# Shaping a minibinder against a cyclic nucleotide-binding domain

The starting design is a helical minibinder of 81 residues that rests its second and third helices against the target, a cyclic nucleotide-binding domain-containing protein from Actinomycetes. Every structure here is computed, and every binding outcome is inferred from those structures rather than measured.

Target sequence: MAEILDSLDPQDAKRVLAAGTRLTLPQGWSPIGEGTPADKAYLILEGEVSVRRHGEEVARLGAGNVVGESAIVNHTLRSASVVSLTPLKVVHFTSEQLERLADDVPAFGEALRSAAAERIEG

Starting binder: DDELEEELKAIAESLEELVELLEELKEDDPDDEELDDYLFMAKDMLSQLKYKIERGRPSEEQLRRAATQYSKAKSFRDRYQ

Folding the sequences together gives this model.
């Protein structure tokens, strides 16, 4: 999986980190549920998540990755659930914030679309 | 199926009450970042749950996950009681 923060220069990374809301989520939390609307995304700063479809783990993602972006980019319902495997530190973005950020920081928008395409092919 | 939906609705109602209590706690302790995080999570969980009840097809996995998440949020709130 592409690590979006690593693909950005420091100024762009700083803008991305500032545009959302930092949260700490406990282990075993499910911030994204399969079959729900694409209203948010999370950038993982620390920790690891399990991406699950129909009750089966299909991927694990750690720091530097965004989850929930695919449904926003593709304008679809969630194809998977995301469950925290560890305590997480994240940045939360509403879909509106993510769209504005993708416009304001074009490198981030490109990274999001690349990550979304990679997961579809995956 | 009807039993799963009724159980999810009960969790949603309890979660609505928990959100109100967390909002009251936030007014009393506005600098508590952990409280901010749990209030955010509880509201988000409620939104997902309402969608599944009204538009989705609930499953035992969804119920188990909702119960677990509610229990975590309630345990957090209980630390303030």
């Amino acid at each position: 999986m592409a690590e979006i923060l690593d693909s950005l220069d420091p100024q762009d990374a700083k803008r991305v980190l500032a545009a959302g809301t930092r949260l700490t989520l406990p282990q075993g939390w499910s911030p994204i549920g399969e079959g729900t609307p694409a209203d948010k995304a999370y950038l993982i700063l620390e920790g690891e998540v399990s991406v699950r479809r129909h009750g089966e783990e299909v991927a694990r993602l750690g720091a530097g990755n965004v989850v929930g972006e695919s449904a926003i980019v593709n304008h679809t319902l969630r194809s998977a659930s995301v469950v925290s495997l560890t305590p997480l530190k994240v940045v939360h973005f509403t879909s509106e914030q993510l769209e504005r950020l993708a416009d304001d920081v074009p490198a981030f928008g490109e990274a999001l679309r690349s990550a979304a395409a990679e997961r579809i092919e995956g | 199926d009807d039993e799963l939906e009724e159980e999810l609705k009960a969790i949603a109602e309890s979660l609505e009450e928990l959100v109100e209590l967390l909002e009251e706690l936030k007014e009393d302790d506005p600098d508590d970042e952990e409280l901010d995080d749990y209030l955010f999570m509880a509201k988000d969980m409620l939104s997902q749950l309402k969608y599944k009840i009204e538009r989705g097809r609930p499953s035992e996995e969804q119920l188990r996950r909702a119960a677990t998440q509610y229990s975590k949020a309630k345990s957090f709130r209980d630390r303030y009681q």

Binder helix 2 runs from the target strand carrying L23 and L25, past target K40, to the loop at target T36 and P37. Helix 3 lies along the target loop around W29 and S30. Each trial makes one or more swaps in the current lead, the best design so far, and is compared with it.

## Along helices 2 and 3

Q: In trial 1, does Q to T at position 48 do anything to binding?

A: Not really, it is predicted to be neutral, and the lead stays. Binder Q48, on helix 2, hydrogen-bonds to the backbone of target P31 and G33. The shorter threonine only grazes target T36, so those bonds seem dispensable.

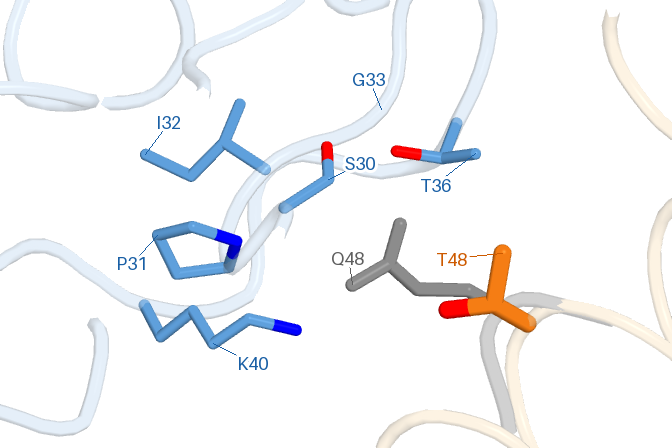
Q to T at position 48 near target P31, G33 and T36, with the old side chain gray, the new one orange and target residues blue. Here and below, any dashes link polar atoms that lie close in one sampled model; the text counts only contacts that most of the models share.

Q: Does trial 2, D to F at position 37 plus R to K at position 65, make the binder more or less effective?

A: Less effective, the prediction says. Binder D37 lies against target L23 and hydrogen-bonds to the T24 backbone, which a phenylalanine side chain cannot do. Binder R65, on helix 3, rests on target S30. The variant has no reliable pose, and neither swap can be singled out.

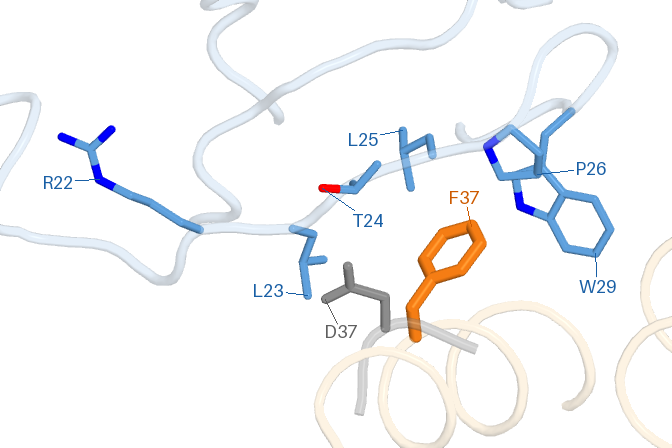
D to F at position 37, beside target L23 and T24.

Q: Would trial 3, Q to R at position 48, change how the binder holds the target?

A: Yes, it is expected to bind more weakly, and no trustworthy pose emerges. Since threonine is tolerated, losing glutamine's bonds to target P31 and G33 is an unlikely explanation. Arginine may be too long, or its charge unwelcome near target K40.

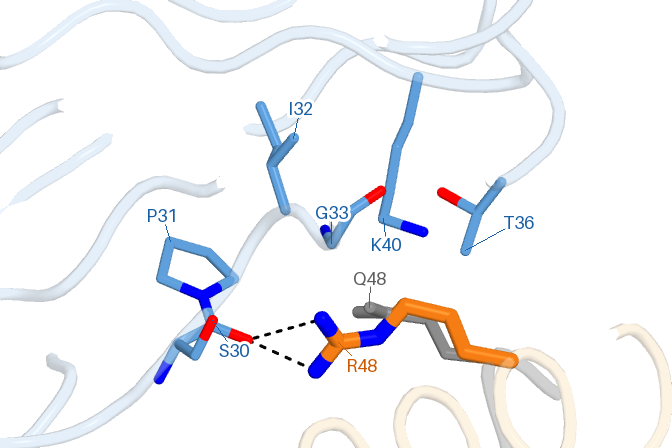
Q to R at position 48, near target P31, G33 and K40.

Q: What happens in trial 4, with Y to L at position 51 and R to T at position 65?

A: Predicted binding deteriorates. Binder Y51 lays its ring against target T36 and P37, while R65 leans on target S30. Both replacements are smaller and might leave gaps, but the model cannot place the variant with confidence.

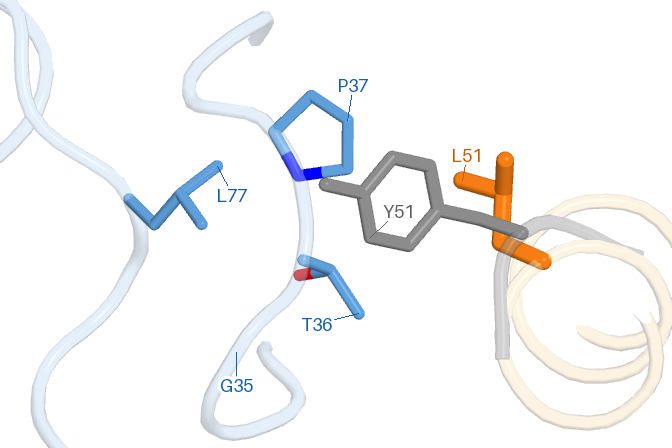
Y to L at position 51, beside target T36 and P37.

## Around target W29 and L23

Q: In trial 5, does Q to E at position 69 affect binding?

A: Yes, it weakens predicted binding and leaves the pose uncertain. Binder Q69 sits against target W29 and S30, hydrogen-bonding to the S30 backbone. Glutamate has nearly the same shape but is charged and cannot donate a hydrogen bond, either of which could explain the loss.

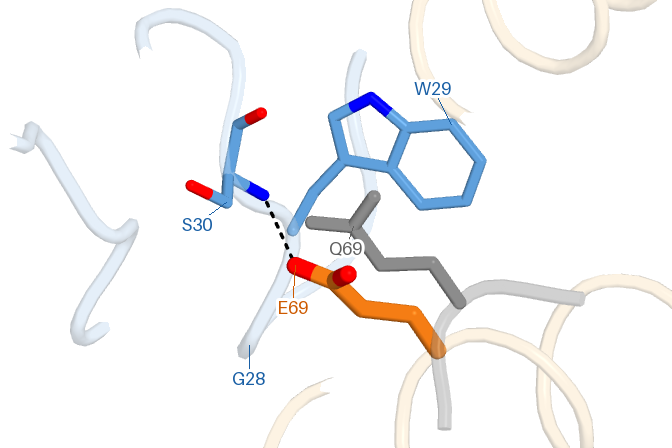
Q to E at position 69, beside target W29 and S30.

Q: Does F to M at position 40, in trial 6, alter the binder's effectiveness?

A: Yes, it is modelled as less effective, with no dependable pose. Binder F40 covers target L23 and H92, both on strands. Methionine is also hydrophobic, so the site may favor the flat, rigid ring in particular.

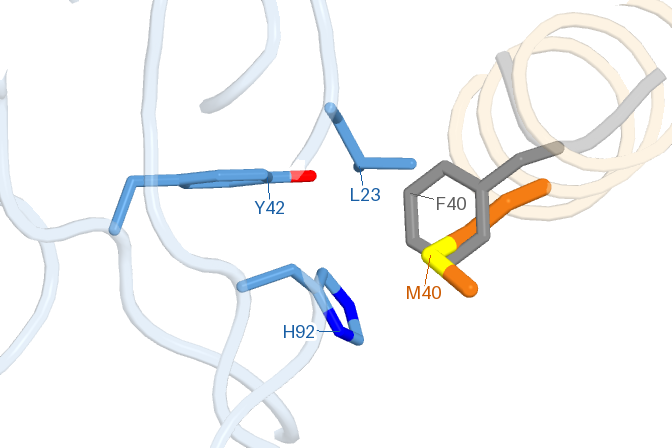
F to M at position 40, near target L23, Y42 and H92.

Q: Would trial 7, M to H at position 45, leave the binder binding any differently?

A: Yes, more weakly by prediction. Binder M45 nestles against target W29, and with histidine the model finds no convincing pose. A stiff, polar ring may fit poorly where a flexible, greasy chain sat.

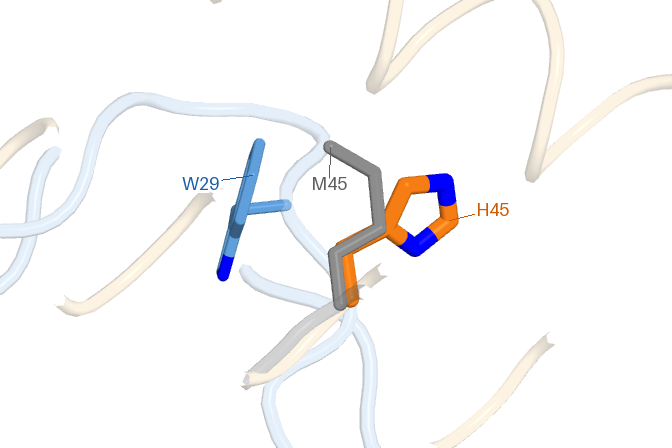
M to H at position 45, next to target W29.

Q: What happens when the binder carries K to M at position 72, in trial 8?

A: Predicted binding stays about level, so the starting design remains the lead. Binder K72 hydrogen-bonds to the target Q27 backbone and lies over G28 and W29. Methionine gives up the bond and settles on target P26 and W29, apparently an even trade.

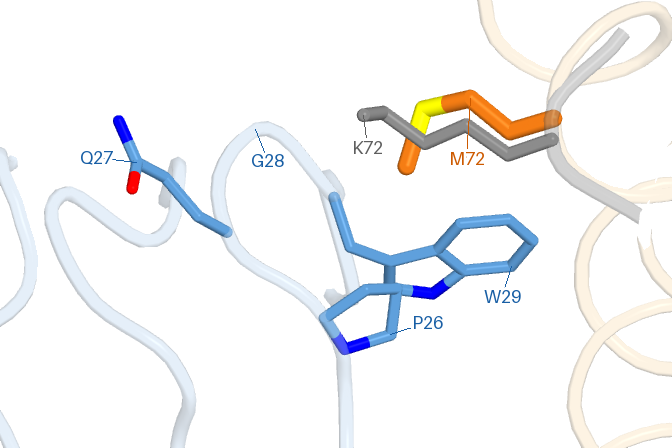
K to M at position 72, along the target loop from P26 to W29.

## A binder loop and the span of helix 2

Q: In trial 9, does D to Y at position 29 do anything to binding?

A: Yes, it greatly strengthens predicted binding, and this becomes the current lead. Position 29 lies in a binder loop, and neither side chain keeps steady contact with the target. Binder K52 even loses its hydrogen bond to the target E34 backbone. The contacts do not explain the gain.

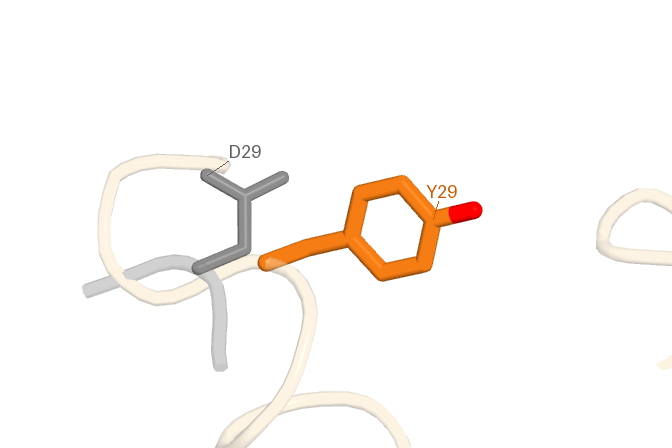
D to Y at position 29, with no target residue close enough to be drawn.

Q: Does trial 10, Q to M at position 48 with A to Y at position 73, make the binder more or less effective?

A: Far less effective in the model, which yields no credible pose. Methionine cannot replace binder Q48's bonds to the target backbone, though threonine manages without them. Binder A73 just brushes target W29, where tyrosine could be too bulky. Either swap may be responsible.

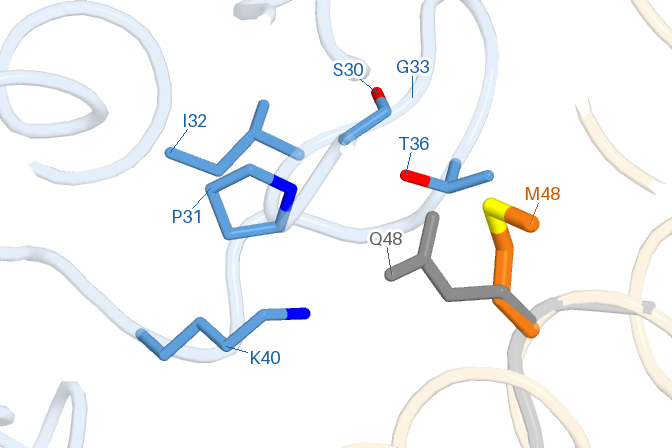
Q to M at position 48 near target P31 and G33, with the variant laid onto the earlier design's pose.

Q: Would D to R at position 37, in trial 11, change binding relative to the current lead?

A: Yes, the binder is expected to bind much more weakly, and its placement becomes uncertain. Aspartate's short side chain fits against target L23 and can accept a hydrogen bond from the T24 backbone. Arginine, like phenylalanine earlier, is larger and no acceptor, which may be why it fares poorly.

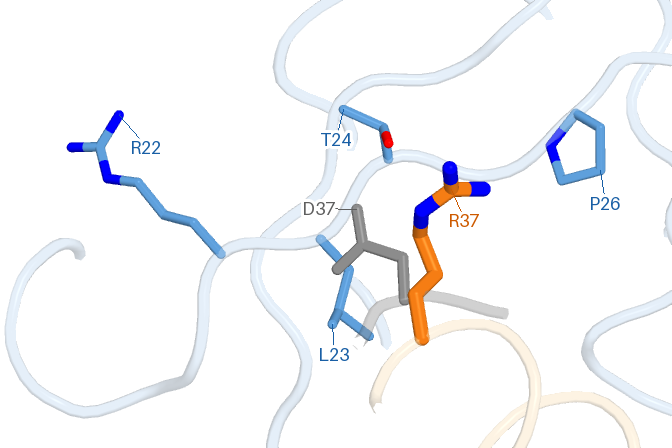
D to R at position 37, near target R22, L23 and T24.

Q: What happens in trial 12, with Y to A at position 51 and E to R at position 61?

A: Computed binding declines. Alanine barely reaches target P37, where binder Y51 covered both T36 and P37, and binder K52 slips off T36 too. Position 61 trades a faint touch on target R52 and G55 for one on H54 and G55. Binder R65 gains hydrogen bonds to target S30, while Q48 loses its bond to target G33. The missing ring is a plausible cause, but it is not isolated.

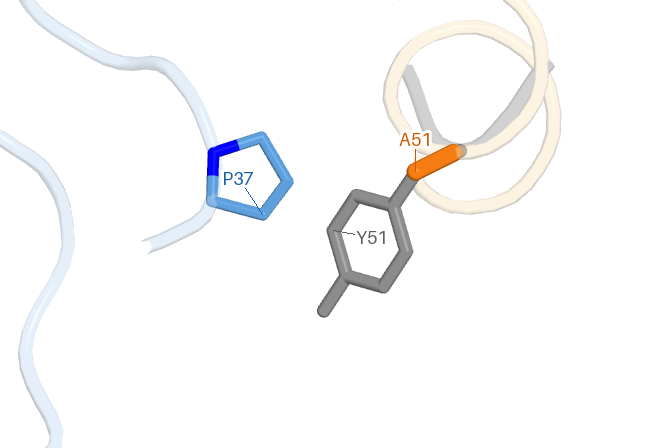
Y to A at position 51 beside target P37, with the old binder laid onto the new pose.

## Target S30 and K40

Q: In trial 13, does Q to N at position 69 affect binding?

A: Yes, it strengthens predicted binding by a wide margin and joins Y29 in the current lead. The shorter asparagine still touches target W29 and hydrogen-bonds to the S30 backbone. Binder R65 now bonds to both the side chain and backbone of target S30 and moves away from the like charge of target R52, while binder E61 bonds to target S81. Binder M45 leaves target W29, and Q48 lets go of target G33. A shorter neutral amide may let helix 3 seat better.

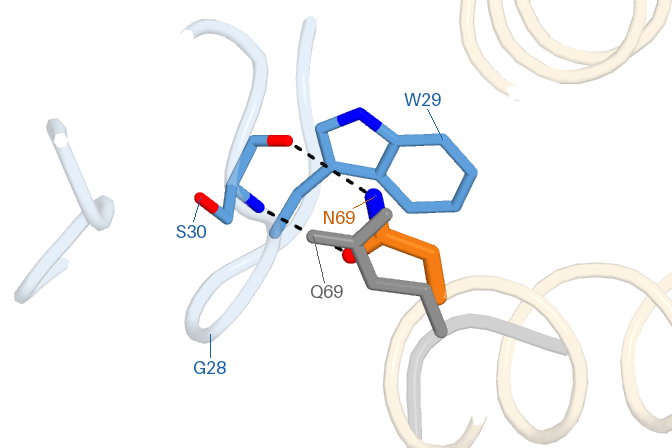
Q to N at position 69, beside target G28, W29 and S30.

Q: Does trial 14, D to E at position 44 plus R to S at position 65, alter the binder's effectiveness?

A: Yes, it is predicted to be much less effective. Glutamate keeps binder D44's salt bridge to target K40 and stays near the like-charged target D39, but no longer packs against K40. Serine hardly reaches target S30, losing R65's hydrogen bonds there and its contact with target G33. The bonds from binder E61 and N69 vanish too. Helix 3 appears to loosen, though the swaps cannot be separated.

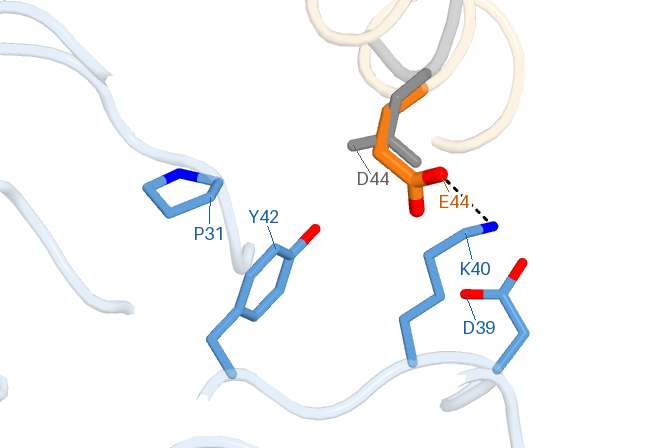
D to E at position 44, near target D39 and K40.

## The target surface from L25 to S30

Q: Would trial 15, M to I at position 41, leave the binder binding any differently?

A: Yes, far more weakly according to the model. Isoleucine touches target L25, P26 and W29 just as methionine does. However, binder Y38 loses target P26, E61 loses its bond to target S81, and M45 returns to target W29. The branched side chain may nudge the binder into a poorer fit.

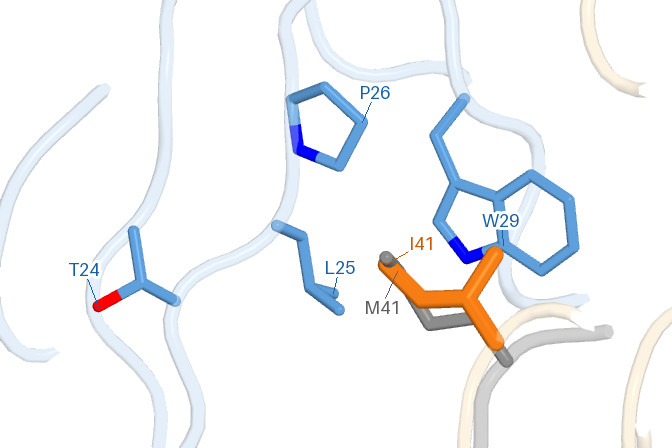
M to I at position 41, against target L25, P26 and W29.

Q: What happens in trial 16, when M to I at position 41 comes with R to T at position 65?

A: Predicted binding falls sharply. Binder I41 keeps target L25 and W29 but misses P26. Threonine only skims target S30 and S81, without arginine's hydrogen bonds. Isoleucine is already costly alone, so this says little about threonine's share.

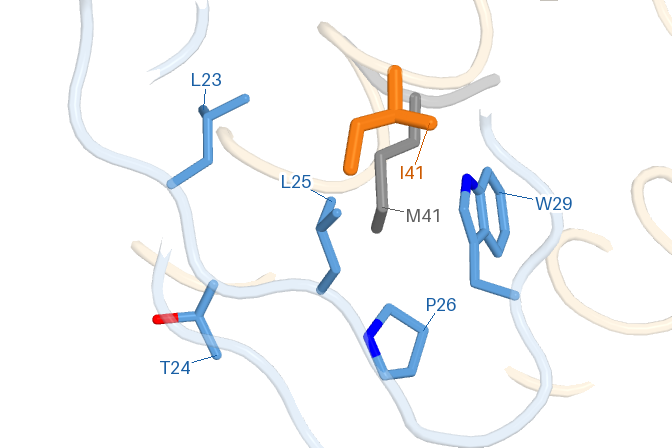
M to I at position 41, near target L25, P26 and W29.

Q: In trial 17, does pairing A to T at position 42 with K to I at position 72 do anything to binding?

A: Yes, it strengthens predicted binding, and both swaps enter the current lead. Binder position 42 grazes target W29 before and after. Binder I72 drops lysine's bond to the target Q27 backbone and spreads over P26, G28 and W29. That nonpolar fit may help, but methionine here was neutral, and neither swap is tested alone.

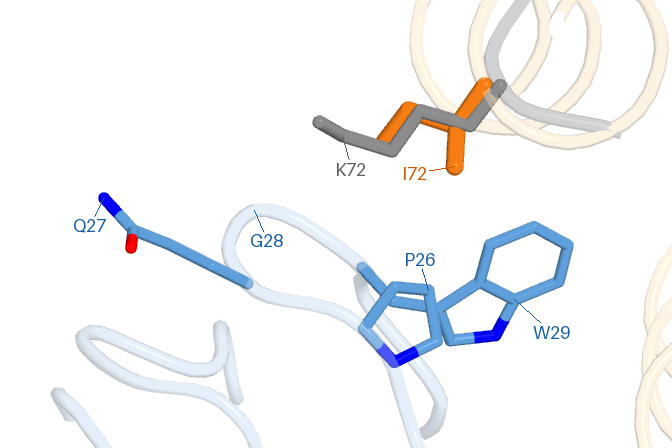
K to I at position 72, over target P26, G28 and W29.

Q: Does R to T at position 65, in trial 18, make the binder more or less effective?

A: Much less effective, by prediction, so the lead stands. Binder R65 hydrogen-bonds to target S30 and lies against S30 and G33, whereas threonine scarcely touches S30. With the swap isolated, arginine's reach and bonding look important, consistent with every earlier replacement here.

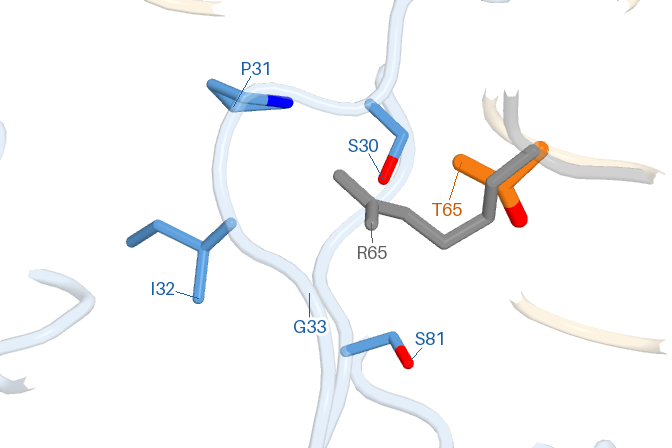
R to T at position 65, near target S30, G33 and S81.

## What this target wants from a binder

The best design comes from trial 17. It carries D to Y at position 29, A to T at position 42, Q to N at position 69 and K to I at position 72. It is predicted to bind far better than the start, with a confidently modelled interface.

Final binder: DDELEEELKAIAESLEELVELLEELKEDYPDDEELDDYLFMTKDMLSQLKYKIERGRPSEEQLRRAATNYSIAKSFRDRYQ

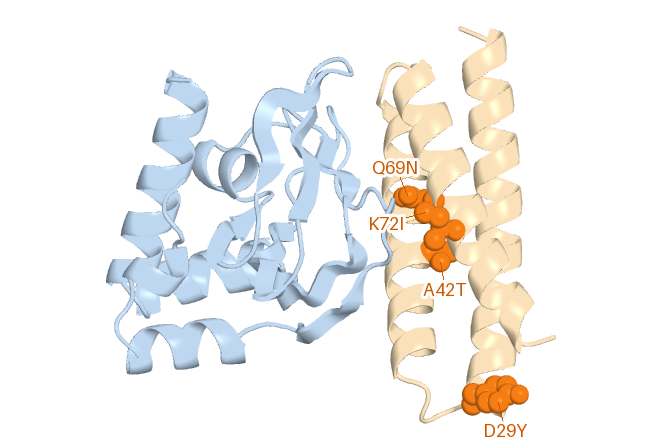
The whole final complex, with the target pale blue, the binder pale orange and the side chains that differ from the start as orange spheres.

On binder helix 2, the predictions favor a small hydrogen-bond acceptor, D37, at the target T24 backbone, an aromatic F40 over target L23 and H92, and an unbranched M41 against target L25, P26 and W29. Binder D44, paired with target K40, and Y51, on target T36 and P37, look worth keeping, though neither is changed alone. Position 48 accepts glutamine or threonine.

On helix 3, they favor the long R65 and the short, neutral N69, both bonding to target S30. Position 72 tolerates a hydrophobic side chain over target P26 and W29, with isoleucine favored in the company of T42. Tyrosine at binder position 29 helps for reasons the contacts leave open.

The predictions argue against bulk at binder position 37, methionine at 40, isoleucine at 41, histidine at 45, arginine at 48, a short side chain at 65 and a negative charge at 69.